The surface at issue lies on bacillithiol system redox-active protein YtxJ, from an unclassified member of the Parcubacteria group; the chain used here may be one domain of it.

Target sequence: MKSLHKPEVWQKVLDESQEKPVILLKHSNSCPVSSDAHDKVKKLERQGAIKESMYILIVQNAREISDLVEDDLGVTHETPQVLVIRDGEAIYHKSHDDIDADELADEVIAAR

The binder covers a face built mainly from helical residues, Pro7 to Glu19 and Asp67 to Asp72, with Asp87 and Gly88 in a nearby loop. Two features stand out. Pro7, Trp10, Leu14 and Leu68 offer nonpolar surface, while Glu8, Asp15, Glu19, Asp67, Asp71, Asp72 and Asp87 make the surroundings strongly acidic.

The binder is a nanobody, which meets its target largely through three loops, CDR1 to CDR3. Residues are numbered sequentially along each chain.

Starting binder sequence: QVQLQESGGGLVQAGESLRLSCAASGGTSSIKAMGWFRQAPGKEREFVASIGWRGDYSYAMDFVKGRFTISRDNSKNTLYLQMNSLKPEDTAVYYCAASRYHVLLDSERWKDYWGQGTQVTVSS

A model of the two together, with the target as the first chain:
Amino acid sequence: MKSLHKPEVWQKVLDESQEKPVILLKHSNSCPVSSDAHDKVKKLERQGAIKESMYILIVQNAREISDLVEDDLGVTHETPQVLVIRDGEAIYHKSHDDIDADELADEVIAAR
Amino acid sequence: QVQLQESGGGLVQAGESLRLSCAASGGTSSIKAMGWFRQAPGKEREFVASIGWRGDYSYAMDFVKGRFTISRDNSKNTLYLQMNSLKPEDTAVYYCAASRYHVLLDSERWKDYWGQGTQVTVSS
């Protein structure tokens, strides 16, 4: 997963989303549920089921960027939270225990 | 609809300074980022500098770093470009642009609004 920690990286996410879906994981280092969600998304990446770019935003390191993402997408900030971004919009998001790897993969494929 | 109007361009000698202004009007609450682009005769339009809505972050290209300063006055909905130590290669039409996204606005992709441009001519 690529790190989303700077405004220039957020712009790259938005740019890429014009051509294909982009996956964003909002993560908290201090939350066990966030670690579990991180492992689920990382497993999808390792298995090669999804070739689309995956970004991680670690809130403790990028609070300002997390606020920009929330404001631009209009999706209330939560951790853990997974979003699928297409054409600059969050077309899918799930948070906490609702994060499901198979559902995420299906939504990414549908957004292609 | 947001409208952008540039001013402050003109003819100056190399080494002199100019301050460009861009006044934003209309639905300005939707503007999250603003920036400056320029186009020299026969060249592609190129990014110069951008700034976030509250001035809380900014970015400028290396070719102008240390010479140009971007700033923003939210009470007047106005973007500025202070251009110091001007060189003949800075001769171009300078355009104000705005985005609905919190981006650096370092390309035309996320530009939602353009101004008409203001001519800057630097003679030796």
């Amino acid at each position: 997963m690529k790190s989303l920690h700077k405004p220039e990286v957020w712009q790259k996410v938005l740019d890429e989303s014009q051509e294909k879906p982009v996956i964003l994981l909002k993560h908290s280092n201090s939350c066990p549920v966030s670690s579990d969600a991180h492992d689920k998304v990382k497993k999808l990446e390792r298995q090669g089921a999804i070739k689309e770019s995956m970004y991680i935003l670690i809130v403790q390191n990028a609070r300002e960027i997390s606020d920009l993402v929330e404001d631009d997408l209009g999706v209330t900030h939560e951790t853990p939270q997974v979003l699928v971004i297409r054409d600059g919009e969050a077309i899918y998001h799930k948070s906490h225990d609702d994060i499901d790897a198979d559902e995420l993969a299906d939504e990414v494929i549908a957004a292609r | 609809q947001v409208q952008l109007q540039e001013s402050g361009g003109g003819l100056v000698q190399a080494g002199e300074s100019l301050r460009l202004s861009c006044a934003a009007s209309g639905g300005t609450s939707s503007i999250k980022a603003m920036g400056w682009f320029r186009q020299a005769p026969g060249k592609e339009r190129e990014f110069v500098a951008s700034i976030g809505w509250r001035g809380d972050y900014s970015y400028a290209m290396d070719f102008v770093k240390g010479r140009f300063t971007i700033s923003r006055d939210n009470s007047k909905n106005t973007l500025y470009l202070q251009m110091n130590s001007l060189k003949p290669e800075d001769t171009a039409v300078y355009y104000c642009a705005a985005s609905r996204y919190h981006v650096l606005l370092d390309s035309e992709r996320w530009k939602d609004y353009w101004g008409q441009g203001t001519q800057v001519t630097v003679s030796s």

Structures and binding outcomes alike are computed here; none has been measured. The starting binder has no confidently modelled position on the target. It serves as the first reference, and each mutant is compared with the best design so far.

### H102Y

H102Y in the binder is expected to lower affinity for the target. Residue 102 sits in CDR3, and the substitution exchanges histidine's imidazole for tyrosine's larger phenol ring. Neither the reference nor the mutant has a position firm enough for its contacts to be read, so the chemistry behind the decline stays open. His102 remains in the reference.

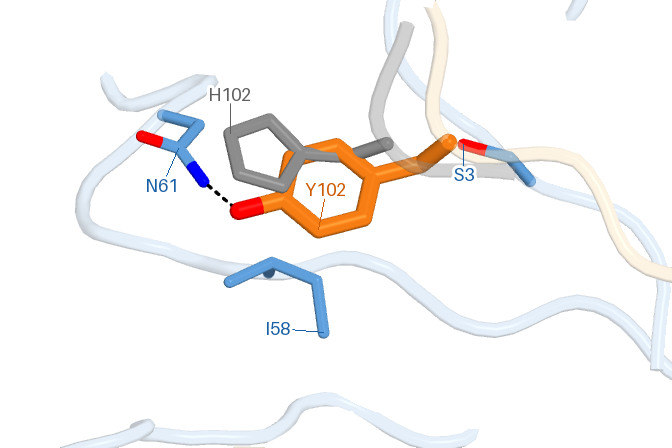
Close-up of H102Y in the binder, with the old side chain in gray, the new one in orange and target residues Ser3, Ile58 and Asn61 in blue. In every panel, a dashed line is a polar contact in that particular model; the text follows the consensus of the predictions, so the two can differ.

### L104T

The binder bearing L104T is predicted to underperform the reference. This CDR3 substitution replaces a nonpolar side chain with a smaller, polar one. Giving up nonpolar surface may be the cost, but that is only an inference, since neither model shows reliable contacts at residue 104. Leu104 is kept.

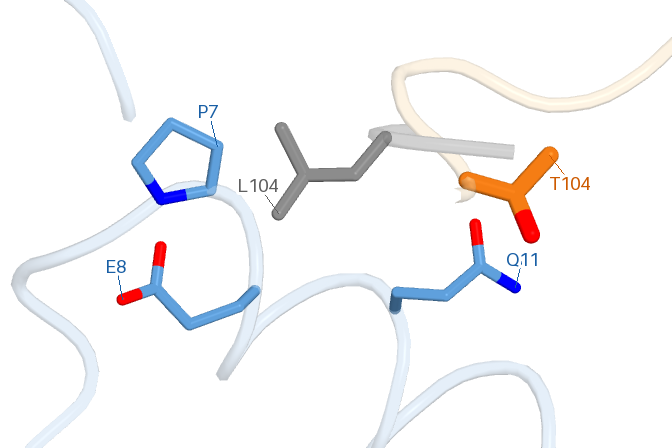
Close-up of L104T in the binder, with target residues Pro7, Glu8 and Gln11.

### L105F

The binder with L105F underperforms the reference in the prediction. The neighboring CDR3 position changes from leucine to phenylalanine, which is still nonpolar but is larger, flat and aromatic. Greasiness alone is therefore not enough here, and the difference in size or shape may matter. With both models uncertain, no contact can confirm it. Leu105 stays.

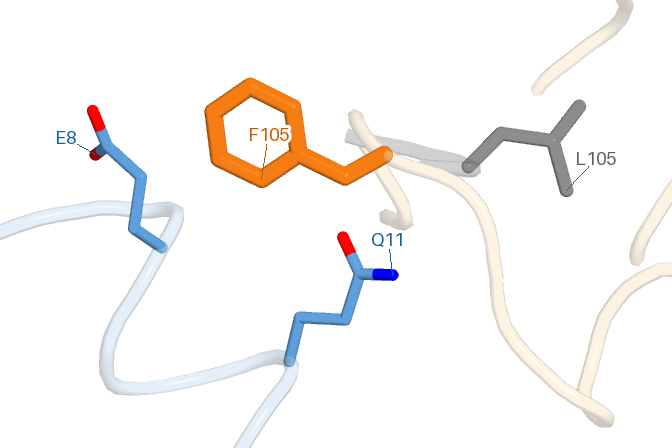
Close-up of L105F in the binder, with target residues Glu8 and Gln11.

### Y101F with L105G

When you put Y101F and L105G into the binder together, predicted affinity for the target falls. Both substitutions are in CDR3. The first removes only a hydroxyl group; the second removes a whole side chain. Because they arrive together and neither model gives dependable contacts, the loss cannot be assigned to one or the other. The reference keeps Tyr101 and Leu105.

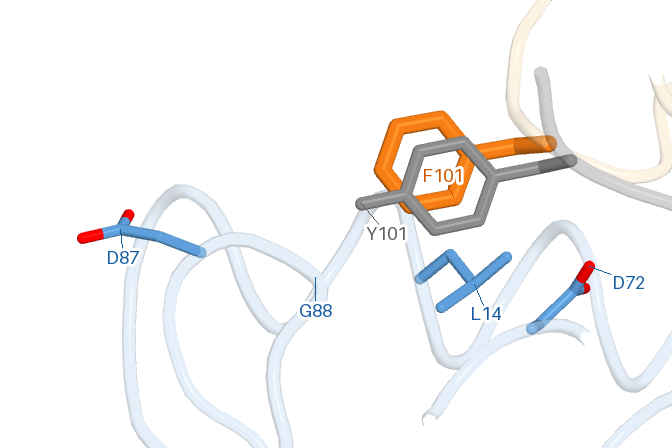
Close-up of Y101F in the binder, with target residues Leu14, Asp72, Asp87 and Gly88.

### Y57F

The Y57F mutant should bind the target more avidly than the reference. Residue 57 lies in CDR2, and here too the substitution removes a hydroxyl. The contacts of Tyr57 could not be read, but Phe57 is modelled against the target's Pro7, Glu64 and Leu68. A wholly nonpolar ring probably suits Pro7 and Leu68. Y57F is carried forward, and the design that contains it becomes the reference.

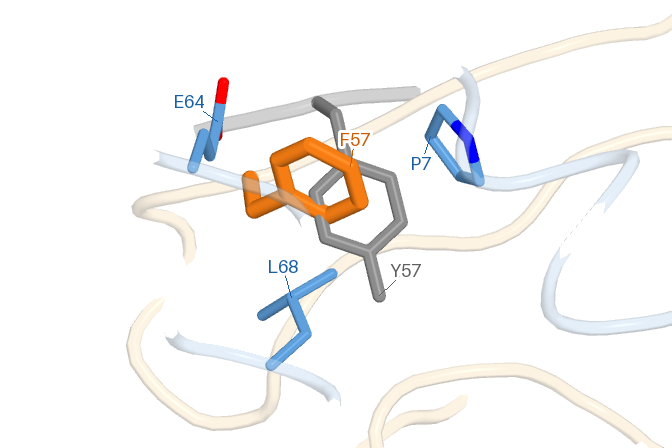
Close-up of Y57F in the binder, with target residues Pro7, Glu64 and Leu68.

### G55W

G55W in the binder is expected to lower affinity for the target, and by a large margin. Gly55, also in CDR2, has no side chain beyond a hydrogen and makes no steady contact with the target. Tryptophan puts the bulkiest natural side chain in its place, and the model no longer settles on a trustworthy arrangement. The added bulk may be hard to accommodate in this version of the binder. Gly55 is retained.

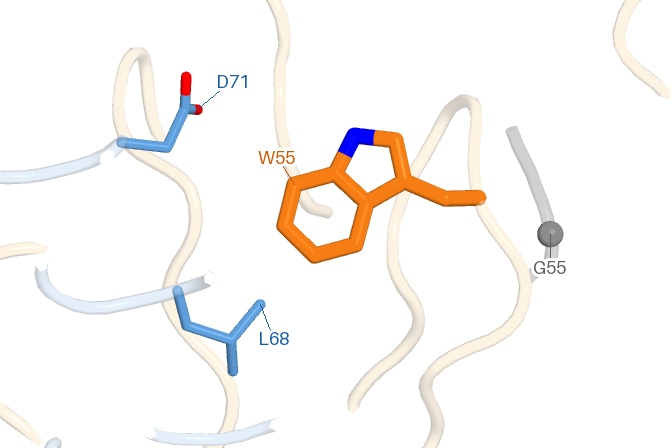
Close-up of G55W in the binder, with target residues Leu68 and Asp71.

### V103A

The binder bearing V103A is predicted to underperform the reference badly. In the reference, Val103 of CDR3 nestles against the target's Pro7, Trp10 and Gln11. Alanine is nonpolar too, but smaller, so it has less surface to offer these residues. That shortfall is a likely reason for the decline, although the mutant's own contacts are too uncertain to read. Val103 stays in place.

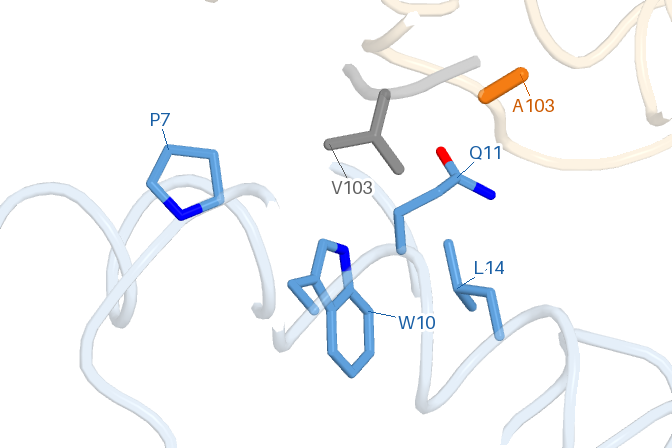
Close-up of V103A in the binder, with target residues Pro7, Trp10, Gln11 and Leu14.

### R109Y

The binder with R109Y underperforms the reference by a wide margin in the prediction. Arg109, in CDR3, forms a salt bridge with the target's Glu19, and its side chain lies along Gln18 and hydrogen-bonds to that residue's backbone. Tyrosine carries no positive charge, so it cannot replace the salt bridge, which probably contributes to the loss. No reliable placement emerges for the mutant, and Arg109 is kept.

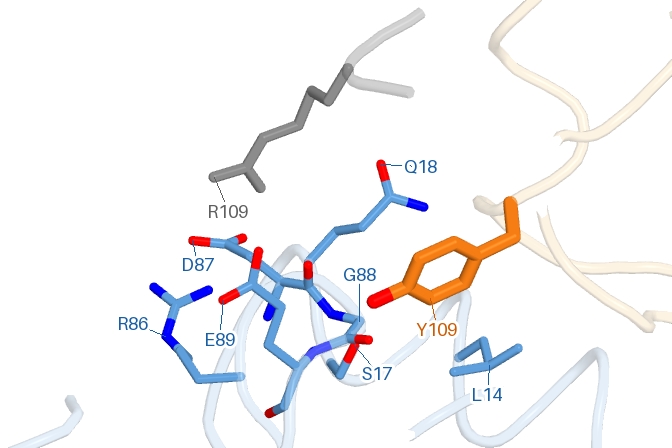
Close-up of R109Y in the binder, with target residues Leu14, Ser17, Gln18, Arg86, Asp87, Gly88 and Glu89.

### F57N

When you put F57N into the binder, predicted affinity for the target falls steeply. This substitution returns to the CDR2 position where phenylalanine rests on Pro7, Glu64 and Leu68. Asparagine is smaller, polar and not aromatic, a poor match for the nonpolar part of that patch. The inference agrees with the earlier gain from tyrosine to phenylalanine. Phe57 remains.

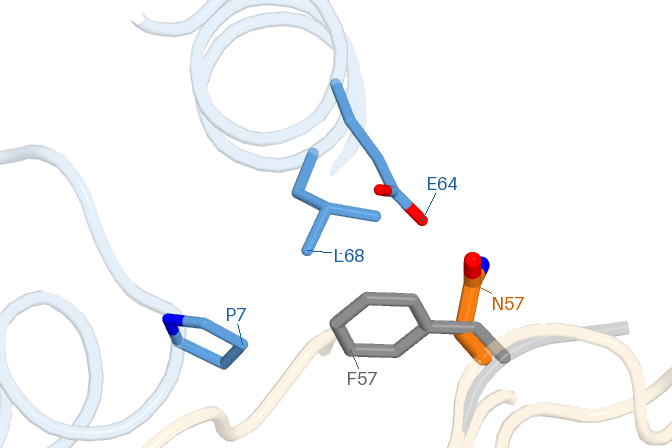
Close-up of F57N in the binder, with target residues Pro7, Glu64 and Leu68.

### L105I

The L105I mutant should bind the target more avidly than the reference. Leucine and isoleucine have the same atoms, branched differently, and both rest on the target's Leu14. Elsewhere, Lys32 in CDR1 loses a hydrogen bond to the backbone of Asp71 and a salt bridge with Asp72. The listed contacts therefore do not explain the gain; a subtle difference in side-chain shape is one possibility. L105I is carried forward into the new reference.

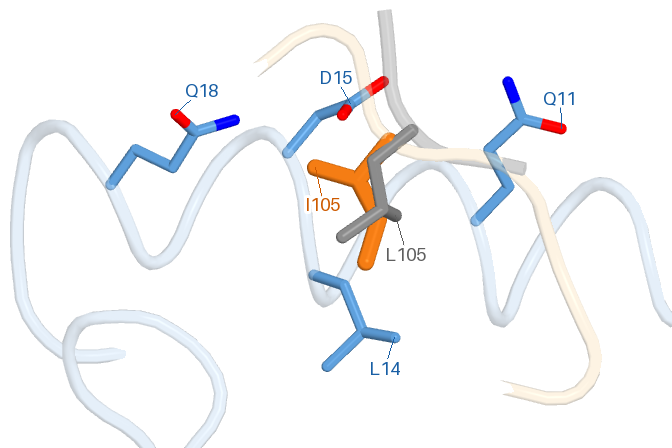
Close-up of L105I in the binder, with target residues Gln11, Leu14, Asp15 and Gln18.

### G55W with Y101I

G55W and Y101I together in the binder are expected to lower affinity for the target greatly. Gly55 still makes no steady contact. Tyr101, by contrast, packs against the target's Leu14, Asp72 and Gly88, and its side chain hydrogen-bonds to the backbone of Gly88. Neither new residue has a dependable placement, and the pair alone cannot show which substitution does the harm. The reference is unchanged.

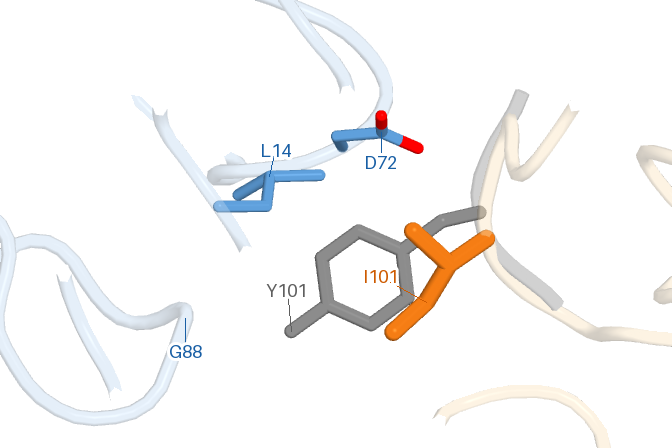
Close-up of Y101I in the binder, with target residues Leu14, Asp72 and Gly88.

### Y101I

The binder bearing Y101I alone is predicted to underperform the reference by a large margin. This isolates the CDR3 half of the previous pair. Isoleucine is nonpolar but has neither an aromatic ring nor a hydroxyl, so its side chain cannot make the hydrogen bond to Gly88. Losing that bond, along with the ring's contacts, plausibly accounts for the decline. Tyr101 stays.

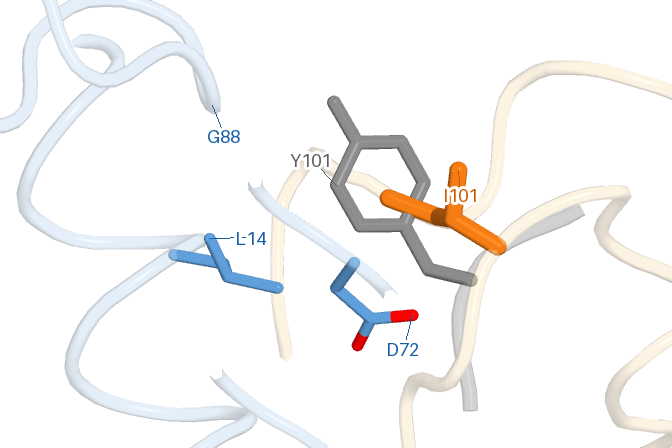
Close-up of Y101I in the binder, with target residues Leu14, Asp72 and Gly88.

### G55W in the current reference

The binder with G55W alone underperforms the reference, again by a wide margin in the prediction. The reference now contains Ile105, yet the substitution fares as it did before that change. So each half of the earlier pair is predicted to be harmful by itself. As Gly55 touches nothing steadily, no contact is being sacrificed at this position; trouble in fitting the large side chain is the likelier explanation. Gly55 is kept.

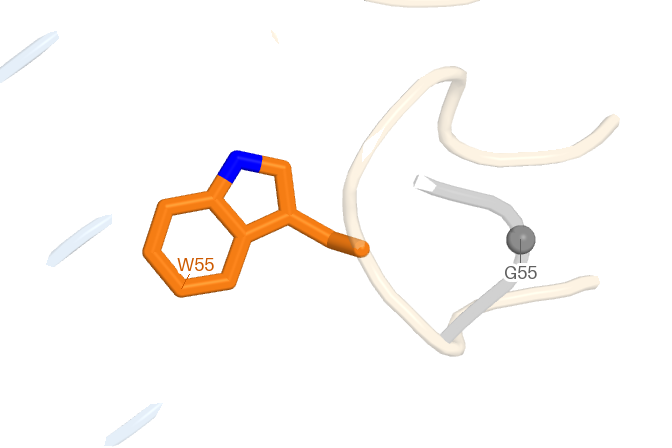
Close-up of G55W in the binder, where no target residue is close enough to be drawn.

### G55W with D112P

When you put G55W and D112P into the binder together, predicted affinity for the target rises. Trp55 now packs against the target's Glu64, Asp67 and Leu68. Lys32 regains its contacts with Asp71 and Asp72, and Arg54 forms a salt bridge with Asp71, while Tyr59 gives up contacts with Pro7 and Gln11. Residue 112, in CDR3, touches the target neither before nor after. G55W alone fails in this same reference, so the gain depends on the combination, but D112P has not been tried alone and its role is unclear. Both substitutions enter the new reference.

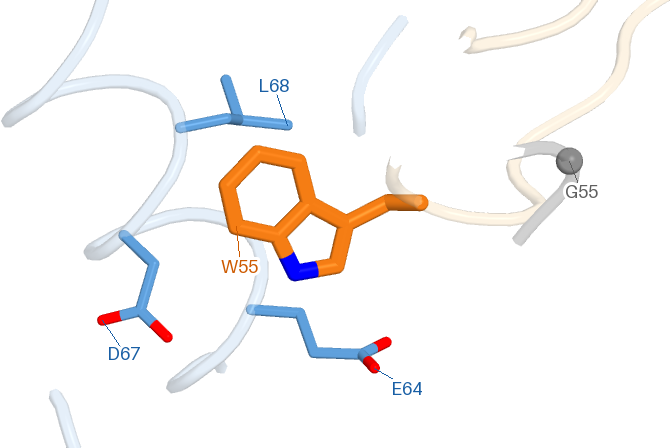
Close-up of G55W in the binder, with target residues Glu64, Asp67 and Leu68.

### S107D

The S107D mutant should bind the target far less avidly than the reference. Ser107, in CDR3, packs on the target's Gln11 and hydrogen-bonds to Asp15. Aspartate brings a negative charge close to another one, and repulsion between them is a reasonable inference. The mutant has no confident placement, so the clash is not seen directly. Ser107 remains.

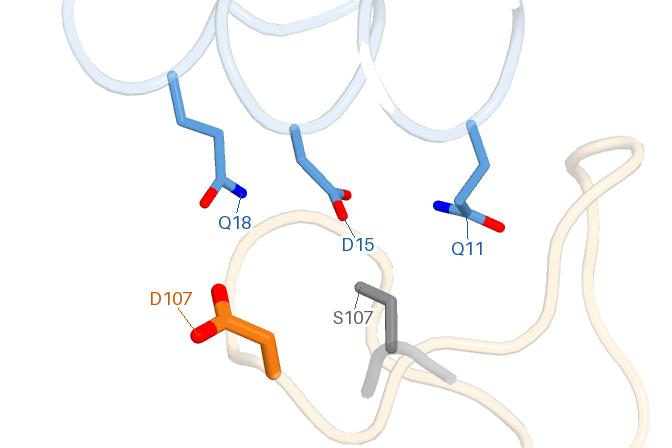
Close-up of S107D in the binder, with target residues Gln11, Asp15 and Gln18.

### R54Y with S107K

R54Y and S107K together in the binder are expected to lower affinity for the target severely. Tyr54 cannot keep arginine's salt bridge with Asp71, and it finds no steady contact of its own. Lys107 has a charge opposite to that of Asp15 and Glu19 but only grazes them. Lys32 also loses its acidic partners, and Tyr101 leaves Leu14. New contacts, including a salt bridge between Arg109 and the target's Glu89, evidently do not compensate. The two substitutions cannot be judged separately, and the reference keeps Arg54 and Ser107.

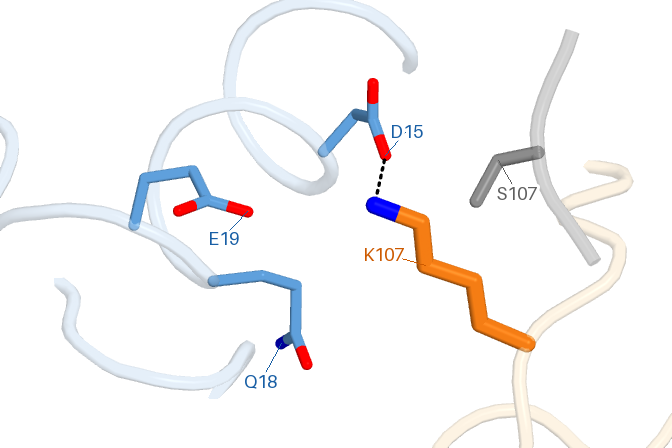
Close-up of S107K in the binder, with target residues Asp15, Gln18 and Glu19.

### W110L

The binder bearing W110L is predicted to outperform the reference. Trp110, in CDR3, packs on the target's Leu14, Gln18, Asp87 and Gly88 and hydrogen-bonds to Asp15. Leucine keeps only Leu14 and Gln18, while Tyr101 gains contact with Gly88 and Phe57 loses Ile65. On contacts alone, a gain is not obvious. Perhaps the smaller side chain leaves more room for Tyr101. W110L is carried forward into the new reference.

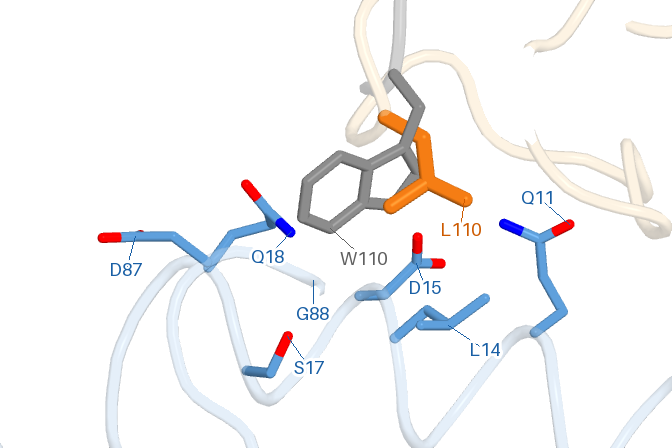
Close-up of W110L in the binder, with target residues Gln11, Leu14, Asp15, Ser17, Gln18, Asp87 and Gly88.

### L110P

The binder with L110P roughly matches the reference in the prediction. Proline, also compact and nonpolar, preserves the contacts with Leu14 and Gln18, which may be why little changes. Arg109 gains a backbone hydrogen bond to Gln11, a salt bridge with Asp15 and packing on Gln18, without a clear overall benefit. Leu110 stays in the reference.

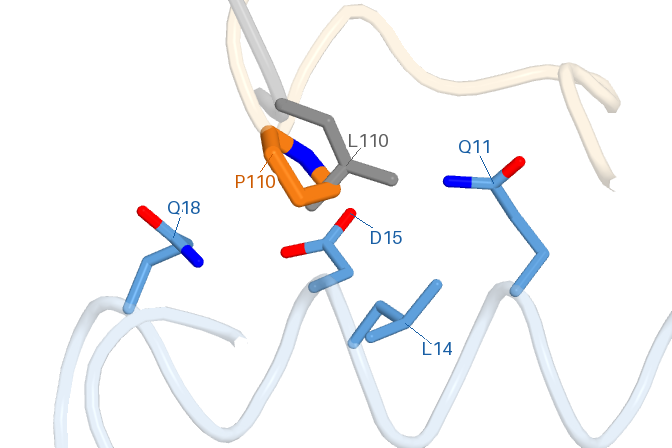
Close-up of L110P in the binder, with target residues Gln11, Leu14, Asp15 and Gln18.

### The best design

The best design overall is the reference carrying G55W, Y57F, L105I, W110L and D112P. It is predicted to bind far better than the starting binder, and its modelled interface is confident.

Best binder sequence: QVQLQESGGGLVQAGESLRLSCAASGGTSSIKAMGWFRQAPGKEREFVASIGWRWDFSYAMDFVKGRFTISRDNSKNTLYLQMNSLKPEDTAVYYCAASRYHVLIDSERLKPYWGQGTQVTVSS

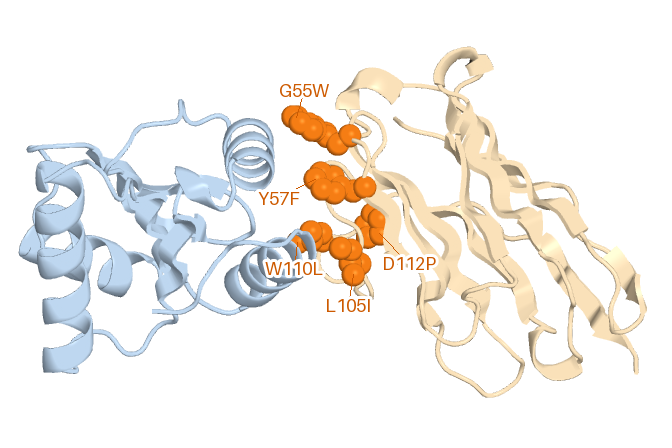
The whole complex of the best design, with the target in pale blue, the binder in pale orange and the side chains that differ from the start shown as orange spheres.

### What this target wants from a binder

The predictions favor a binder that fills the nonpolar patches and answers the surrounding acids with positive charge. In CDR2, position 57 favors phenylalanine, which rests on Pro7 and Leu68; tyrosine and asparagine both fare worse. Tryptophan at 55 can reach Asp67 and Leu68, but it helps only alongside D112P.

CDR3 carries much of the interface. Position 101 favors tyrosine, which joins Leu14, Asp72 and Gly88. Position 103 needs valine's bulk against Pro7, Trp10 and Gln11. Position 105 favors isoleucine over leucine, and phenylalanine does worse than leucine. Position 110 accepts compact nonpolar residues, leucine or proline, on Leu14 and Gln18. Histidine at 102 and leucine at 104 are also preferred to the single alternatives tried, for less certain reasons.

For charge, Arg109 pairs with Glu19, and Lys32 with Asp71 and Asp72. Lys32 was never varied, and one improvement came despite the loss of its contacts, so its importance is less sure. Serine at 107 suits Gln11 and Asp15.

What the predictions advise against is a negative charge at 107, loss of the positive charge at 109, a polar residue at 57, and trimming at 103. Lysine at 107 and glycine at 105 also look unpromising, but each was tried only with a second substitution, so those warnings remain tentative.